# Mutating an antibody Fv against a Bacteroidota 8-oxo-dGTP diphosphatase

The target was an 8-oxo-dGTP diphosphatase from Bacteroidota, possibly one domain of the full protein. Enzymes of this kind break down an oxidized nucleotide before it can enter DNA.

Target sequence: MIKVTCAVIIKNGLILAVQRNATQSNPLKWEFPGGKIENGESETDCLLREIQEELEIKVKLDQRLTPVQCNYERNPIELIPYLVTHLSGAIQLQEHIDFKWLLPEELESMDWADADLPVVQEVLNLTSENLIERRV

The binder was an antibody Fv with heavy chain (HC) and light chain (LC) variable domains, each numbered sequentially rather than by an antibody scheme.

Starting design: VH: EVQLQQSGPELVKPGASVKMSCKASGYTFTDHKMNWVKQSHGKSLEWIGRILPMFDILFYNQKFKGKATLTVDKSSRTAHMELRSLTSADSALYFCVRPDEEDDNILGYWGQGTTVTVSS VL: DILLTQSPAILSVSPGERVSFSCRASQSLSFGLHWYQQRTNGSPRLVIKYASQLESGIPSRFSGSGSGTDFTLSINSVESEDIADYYCQQFHILPWTFGGGTKLEIK

Predicted complex (target, then binder):
Amino acid sequence: MIKVTCAVIIKNGLILAVQRNATQSNPLKWEFPGGKIENGESETDCLLREIQEELEIKVKLDQRLTPVQCNYERNPIELIPYLVTHLSGAIQLQEHIDFKWLLPEELESMDWADADLPVVQEVLNLTSENLIERRV
Amino acid sequence: EVQLQQSGPELVKPGASVKMSCKASGYTFTDHKMNWVKQSHGKSLEWIGRILPMFDILFYNQKFKGKATLTVDKSSRTAHMELRSLTSADSALYFCVRPDEEDDNILGYWGQGTTVTVSS
Amino acid sequence: DILLTQSPAILSVSPGERVSFSCRASQSLSFGLHWYQQRTNGSPRLVIKYASQLESGIPSRFSGSGSGTDFTLSINSVESEDIADYYCQQFHILPWTFGGGTKLEIK
């Protein structure tokens, strides 16, 4: 099973979504940024590396969320999400074609990739329980 | 070969409910969303919503929220749509539709359609 | 919701003529849209994806073009088997929406 991390990046109560590029399978779907864990790499090292490579921002790790098991390109994967706080830097997209900072109530309107859908539900539960800091 | 076989025509009375089926074959049922599309007399097409069988997660077009209910039965590889509180406006041809293999933005595989006629 | 306006409602042409179908979107579609063909008593069938990409198995006489809000499906030499309704469909914003369709007739 391939292990993949993703980052639920929070900035001032907004949640970052990024858009998959047009040349990949299931193109143009929205997702949380992340990538495959490399051999010998911890989950958290992978997460920080992928955020730097894809977005060029700095974040603080807050909380591991519930892993999601699904198929990606007909291969079983485990998506391991983390809640993180944006610390500094402007988004500089390296492989995604767009990004949006979403209010919690906007999350369900996006056309998410399949594996990200359970993560969206968990994030919504956290916002309704005031576990995610809304606007400072 | 991907195939979507829909249930037969329905003649129903106003105020009743109807539940139609879409039996899938030729692929792993849980790997792809099932979409539903309404075609009214006069040919207009409307996307009703979709269900992802793997997680049982749905998205409804707001216009059909409360009217349509989407479900799946994984053991029989069958998707269902129930329409409730039927009126003459619900008389239409209803398709189940699966996306392309690698591109969920494309409605690639269509069932033959189920005709619903609401008599009044 | 994104509104797709197809025109004209009916195209009536002779065999061998070039025909064009218009679809206008209420807002810009950066990734284009899809075109479907539906013959009488048939289900819709994809012919053009992402504005200009010909679907496998569709004759090369079909082509698509356009960007932003204005999109065109063309058949460069109409054949009798092309008699159908043609629909454009956007996938940028949920709910997905279709144009009202254009009927192609042969004189």
């Amino acid at each position: 099973m391939i292990k993949v991390t993703c980052a639920v990046i929070i900035k001032n109560g907004l949640i970052l979504a990024v858009q998959r590029n047009a040349t990949q399978s299931n193109p143009l779907k929205w997702e949380f940024p992340g990538g495959k864990i490399e051999n010998g790499e911890s989950e958290t090292d992978c997460l920080l590396r992928e955020i730097q490579e894809e977005l060029e921002i700095k974040v603080k790790l807050d909380q591991r969320l519930t892993p999601v098991q699904c198929n990606y390109e007909r291969n079983p994967i485990e998506l391991i999400p983390y809640l993180v706080t944006h610390l500094s830097g402007a988004i500089q997209l390296q492989e995604h074609i767009d990004f949006k900072w979403l209010l919690p109530e906007e999350l369900e309107s996006m056309d998410w990739a399949d594996a990200d859908l359970p993560v969206v539900q968990e994030v919504l539960n956290l916002t309704s329980e005031n576990l995610i800091e809304r606007r400072v | 070969e991907v195939q979507l076989q829909q249930s037969g025509p329905e003649l129903v009375k106003p105020g009743a409910s109807v539940k139609m089926s879409c039996k899938a074959s030729g692929y792993t049922f849980t790997d792809h969303k099932m979409n539903w599309v309404k075609q009214s007399h006069g040919k207009s097409l409307e996307w009703i919503g979709r269900i992802l069988p793997m997680f049982d997660i749905l998205f409804y077009n707001q216009k059909f929220k409360g009217k349509a209910t989407l479900t799946v039965d994984k053991s029989s590889r069958t998707a269902h749509m129930e329409l409730r509180s039927l009126t003459s406006a619900d008389s239409a041809l209803y398709f189940c539709v699966r996306p392309d293999e690698e591109d969920d933005n494309i409605l690639g595989y269509w069932g033959q359609g189920t005709t619903v006629t609401v008599s009044s | 919701d994104i509104l797709l306006t197809q025109s004209p409602a009916i195209l009536s042409v002779s065999p061998g003529e070039r025909v064009s179908f218009s679809c206008r979107a209420s807002q810009s579609l950066s990734f284009g849209l899809h075109w479907y063909q539906q013959r009488t008593n048939g289900s819709p069938r994809l012919v053009i994806k992402y504005a200009s990409q010909l679907e496998s198995g569709i004759p090369s006489r079909f082509s698509g073009s356009g960007s932003g809000t204005d999109f065109t499906l063309s058949i460069n030499s109409v054949e009798s088997e092309d008699i159908a309704d043609y629909y454009c469909q956007q996938f940028h914003i949920l709910p997905w929406t279709f144009g009202g369709g254009t009927k192609l007739e042969i004189k």

The site on the target took in the loop and strand from Ser25 to Lys29, a strand from Val68 to Asn71, and a largely helical stretch from Glu108 to Gln121, with Gln19 and Ile97 alongside. Below, binder residues carry HC or LC, and residues without a prefix belong to the target.

All structures and effects on binding here were computational predictions, not measurements. Each step mutated the current lead, meaning the best design so far, and was compared with it.

## Step 1: HC D31H + LC F31Y

HC D31H + LC F31Y was predicted to bind much worse than the starting design, which remained the current lead. HC Asp31 in CDR-H1 had hydrogen-bonded to Asn71, and LC Phe31 in CDR-L1 had rested against Leu28 and Ile97. The mutant could not be placed reliably on the target. Histidine may have disturbed the hydrogen bond, or the tyrosine hydroxyl may have suited the nonpolar patch poorly, but the two effects could not be separated.

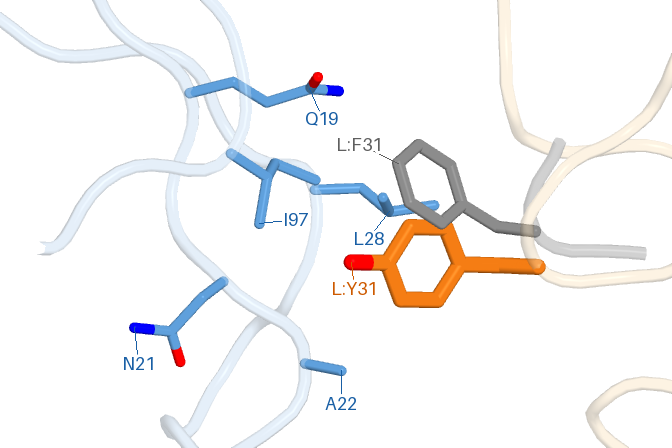
LC F31Y near Leu28, Ile97 and Gln19, with the old side chain in gray, the new one in orange and target residues in blue. These views use one predicted model apiece and draw its polar contacts as dashes; the text follows the consensus of the predictions, so the two can differ.

## Step 2: HC L58A + HC E101D

With HC L58A + HC E101D, the Fv was predicted to bind better, and this design became the current lead. Position 58 in CDR-H2 had no consistent target contact as leucine or alanine. In CDR-H3, HC Glu101 had formed a salt bridge with Arg74, which the shorter aspartate did not keep. Neighboring HC Glu102 also lost its backbone hydrogen bond to Asn26. These losses did not explain the gain, and neither mutation could be credited alone.

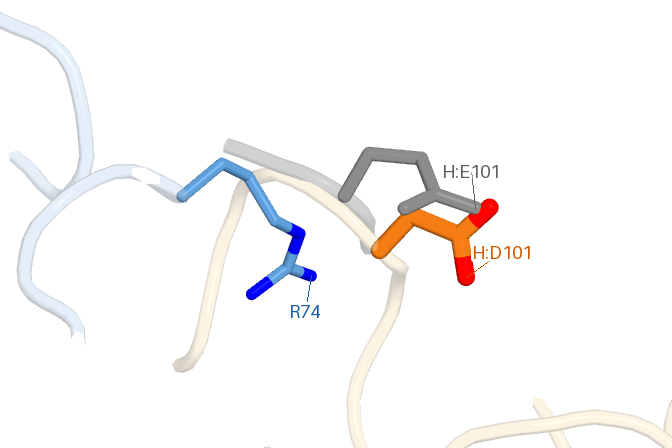
HC E101D, shown with the target's Arg74.

## Step 3: HC N105W

HC N105W gave a design predicted to bind far worse, and it was dropped. HC Asn105 in CDR-H3 had hydrogen-bonded to Lys29 and to the backbone of Pro27. With tryptophan, no dependable model of the complex emerged. A small amide can both donate and accept hydrogen bonds, whereas the large indole ring lacks the accepting oxygen and probably did not fit the space.

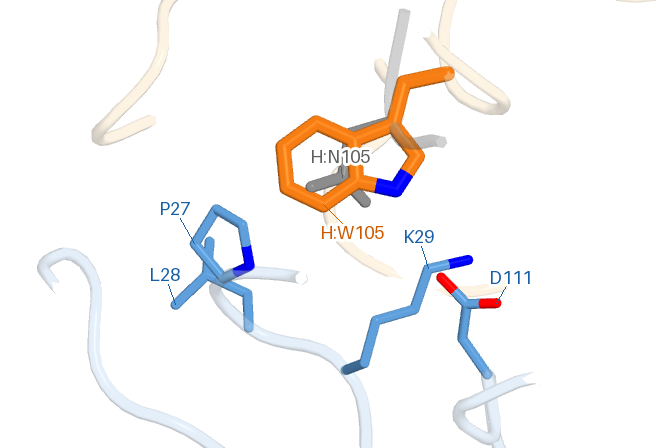
HC N105W beside Pro27, Leu28, Lys29 and Asp111.

## Step 4: LC F91L

Predicted binding was much worse after LC F91L, so the current lead stood. LC Phe91 in CDR-L3 had packed against Leu28, which leucine only grazed. Nearby charges shifted too: HC Lys33 came close to the like-charged Lys29, while HC Asp104 moved away from Asp111. Being hydrophobic was apparently not enough here, and the reach or flat shape of the ring seemed to matter.

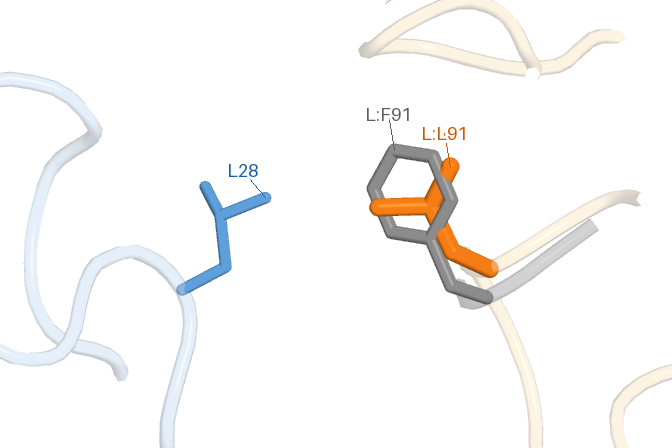
LC F91L next to the target's Leu28.

## Step 5: HC H32Y + HC D103G

The pair HC H32Y + HC D103G was predicted to bind worse and was not kept. HC His32 in CDR-H1 had made no lasting contact, and tyrosine merely brushed Tyr72. HC Asp103 in CDR-H3 had lain against Pro27, a contact that glycine gave up.

Further along CDR-H3, HC Asp104 stopped packing against Lys29 and drew away from Asp111, and HC Asn105 lost its hydrogen bond to the Pro27 backbone. LC Phe31 picked up Pro27, and HC Lys33 approached Lys29. The pattern suggested a loosened CDR-H3, though either mutation could have contributed.

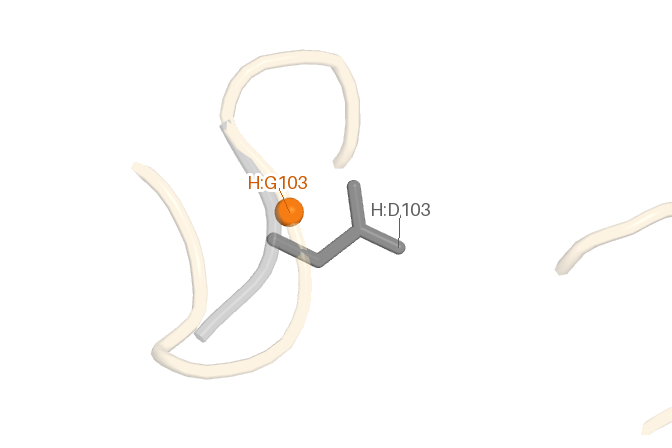
HC D103G with the old binder laid onto the new pose, and no target residue near enough to draw.

## Step 6: HC H32N + LC L94N

HC H32N + LC L94N was set aside after being predicted to bind much worse. HC His32 had no regular partner on the target, while LC Leu94 in CDR-L3 had packed against Asp111. The mutant's position on the target was too uncertain to read contacts from. Replacing leucine with a polar amide may have cost useful packing, but a change in CDR-H1 shape was also possible.

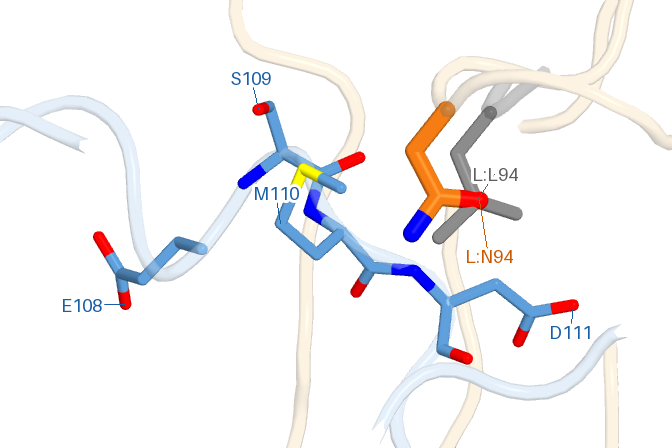
LC L94N alongside Glu108, Ser109, Met110 and Asp111.

## Step 7: HC D103M

On its own, HC D103M was predicted to bind far worse, leaving the current lead unchanged. The contact of HC Asp103 with Pro27 gave way to a complex that could not be modelled with confidence. Methionine would ordinarily be a reasonable partner for a proline ring, so packing alone did not account for this. The short, charged aspartate may have helped CDR-H3 hold its shape.

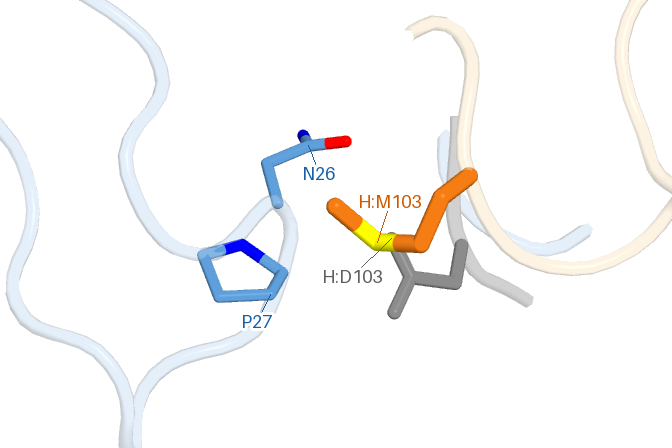
HC D103M near Asn26 and Pro27.

## Step 8: HC K33R

The HC K33R mutant was predicted to bind better and took over as the current lead. HC Lys33 in CDR-H1 had formed a salt bridge with Asp114. Arginine kept it, added a salt bridge with Asp111, and hydrogen-bonded to the backbone of Trp112. HC Glu102 regained its backbone hydrogen bond to Asn26, and HC Asp104 no longer sat close to the like-charged Asp114.

Arginine's broad guanidinium group can donate hydrogen bonds in several directions, which likely suited this cluster of acids and backbone oxygens. That appeared to outweigh its proximity to the positive Lys29.

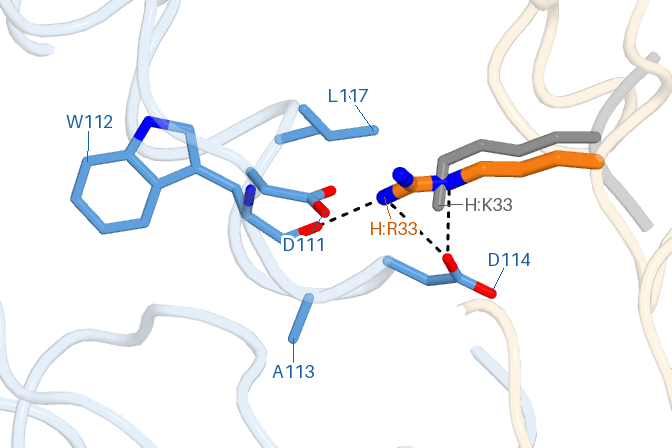
HC K33R among Asp111, Trp112, Ala113, Asp114 and Leu117.

## Step 9: HC D104E

HC D104E led to a design predicted to bind worse, and aspartate was retained. HC Asp104 in CDR-H3 had a salt bridge and packing with Lys29, plus a backbone hydrogen bond to Asn26. Glutamate kept the hydrogen bond and packed against both residues, but lost the salt bridge. It also lay near Asp114 rather than Asp111. The extra methylene probably carried the charge out of position for Lys29 while leaving it beside a target acid.

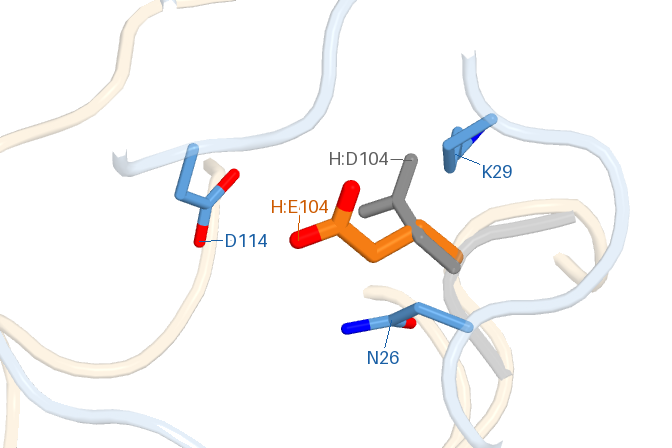
HC D104E with Asn26, Lys29 and Asp114.

## Step 10: HC D103G

Made alone, HC D103G was predicted to bind much worse and was discarded. The Pro27 contact disappeared, as did the hydrogen bonds from HC Asn105 to Pro27, HC Glu102 to Asn26, and HC Asp31 to Asn71. HC Asp104 moved near Asp114. New contacts, HC Phe59 against Leu117 and a salt bridge from HC Lys65 to Glu108, evidently did not compensate.

Glycine makes a backbone more flexible, and the spread of these losses again suggested that HC Asp103 supported the loop. The drop was larger than in step 5, but the current lead had changed in between, so this did not show that HC H32Y had helped.

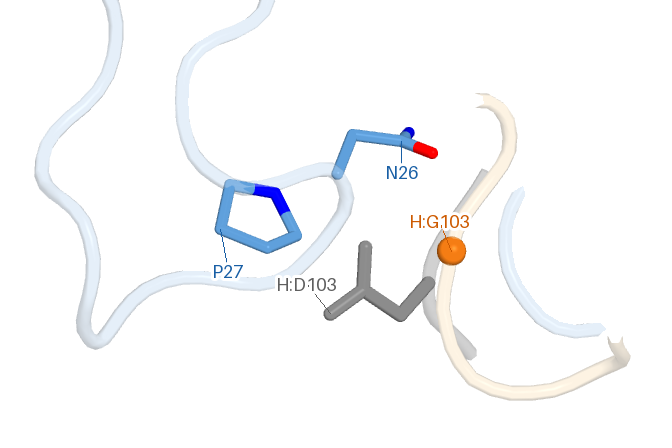
HC D103G beside Asn26 and Pro27.

## Step 11: HC R33K + HC D104S

Combining HC R33K + HC D104S produced a design predicted to bind far worse, which was not carried forward. Lysine kept the Asp114 salt bridge but lost arginine's links to Asp111 and Trp112, undoing step 8. Serine hydrogen-bonded to Asn26 and Lys29 and removed the like-charge pairing with Asp111, but could not form a salt bridge with Lys29. Both losses plausibly counted, although serine was never tested alone.

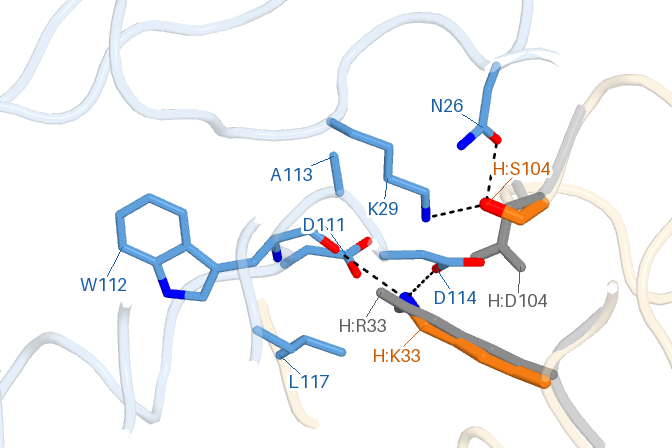
HC R33K + HC D104S, with Asn26, Lys29, Asp111, Trp112 and Asp114 among the target residues shown.

## Step 12: HC L52G

After HC L52G the Fv was predicted to bind better, making this the current lead. HC Leu52 in CDR-H2 had packed against Asp114 and Leu117, whereas glycine only skimmed Asp114. Other residues closed in: HC Phe55 gained packing with Asp114 and Ala115, and HC Arg33 now packed against Asp114. Removing the side chain may have let the target helix sit closer to these residues.

In this model HC Arg33 kept its Trp112 hydrogen bond but no longer showed its salt bridges, and HC Asp31 made only faint contact with Asn71.

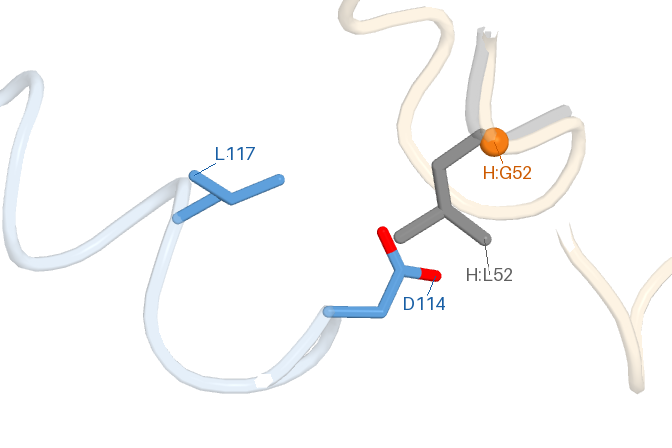
HC L52G facing Asp114 and Leu117.

## Step 13: HC D31W + HC N105Y

The prediction for HC D31W + HC N105Y was much worse binding, and the current lead was kept. HC Asp31 had been at the margin of Asn71, while HC Asn105 still hydrogen-bonded to Pro27 and Lys29. No trustworthy arrangement was found for the mutant. The result fitted step 3, where an aromatic ring also replaced HC Asn105, but the added bulk at HC position 31 could have shared the blame.

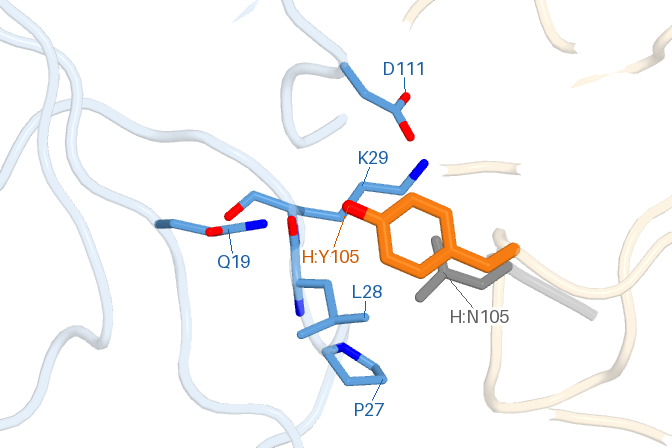
HC N105Y near Gln19, Pro27, Leu28, Lys29 and Asp111.

## Step 14: HC R33S + LC F31P

HC R33S + LC F31P was predicted to bind far worse and was left behind. HC Arg33 had reached the Trp112 backbone and Asp114, and LC Phe31 had covered Leu28 and Ile97. The mutant had no well-defined placement on the target. Serine was probably too short to stand in for arginine, and proline removed the aromatic ring while constraining CDR-L1. Their separate costs were unknown.

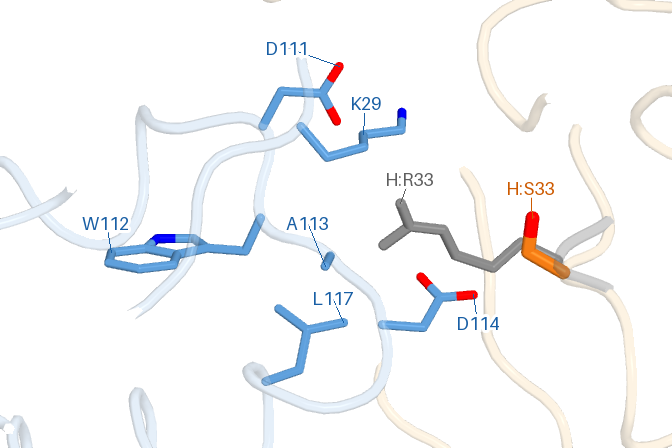
HC R33S with Lys29, Asp111, Trp112, Asp114 and Leu117 nearby.

## The final design

The best design was the one from step 12, carrying HC K33R + HC L52G + HC L58A + HC E101D and an unchanged LC. It was predicted to bind far better than the starting design, with a confidently modelled interface.

Final design: VH: EVQLQQSGPELVKPGASVKMSCKASGYTFTDHRMNWVKQSHGKSLEWIGRIGPMFDIAFYNQKFKGKATLTVDKSSRTAHMELRSLTSADSALYFCVRPDDEDDNILGYWGQGTTVTVSS VL: DILLTQSPAILSVSPGERVSFSCRASQSLSFGLHWYQQRTNGSPRLVIKYASQLESGIPSRFSGSGSGTDFTLSINSVESEDIADYYCQQFHILPWTFGGGTKLEIK

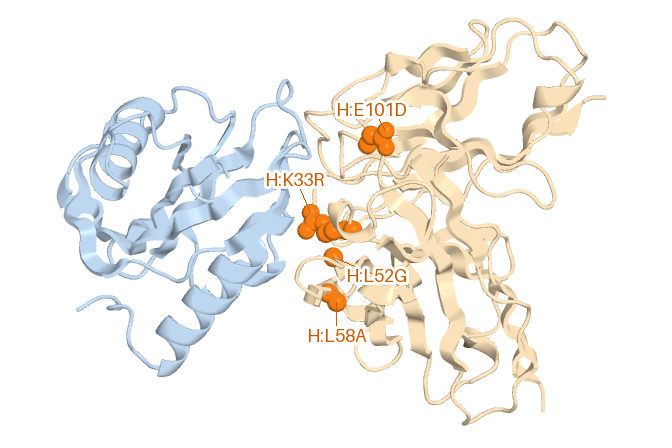
The final complex, with the target in pale blue, the binder in pale orange and side chains that differ from the start as orange spheres.

## What this target wants from a binder

Along Asn26 to Lys29, the predictions favored short polar side chains in CDR-H3: HC Asp103 against Pro27, HC Asp104 paired with Lys29, and HC Asn105 hydrogen-bonding to Pro27 and Lys29. The HC Glu102 backbone added a link to Asn26.

Around Asp111 to Asp114, they favored arginine over lysine at HC position 33 and glycine over leucine at HC position 52. HC Arg50 and LC Leu94 also met Asp111. HC Met54, HC Phe55 and HC Ile57 supplied nonpolar packing across Val68, Cys70, Leu117 and Pro118, though HC Arg50 and these residues were never varied.

Near Leu28, phenylalanine was favored over leucine at LC position 91, although its contact was no longer evident in the final model. LC Phe31 covered Leu28 and Ile97, and both designs that replaced it fared poorly, each with a second mutation present.

The predictions argued against glycine or methionine at HC position 103, a longer acid at HC position 104, and bulky aromatic rings at HC position 105.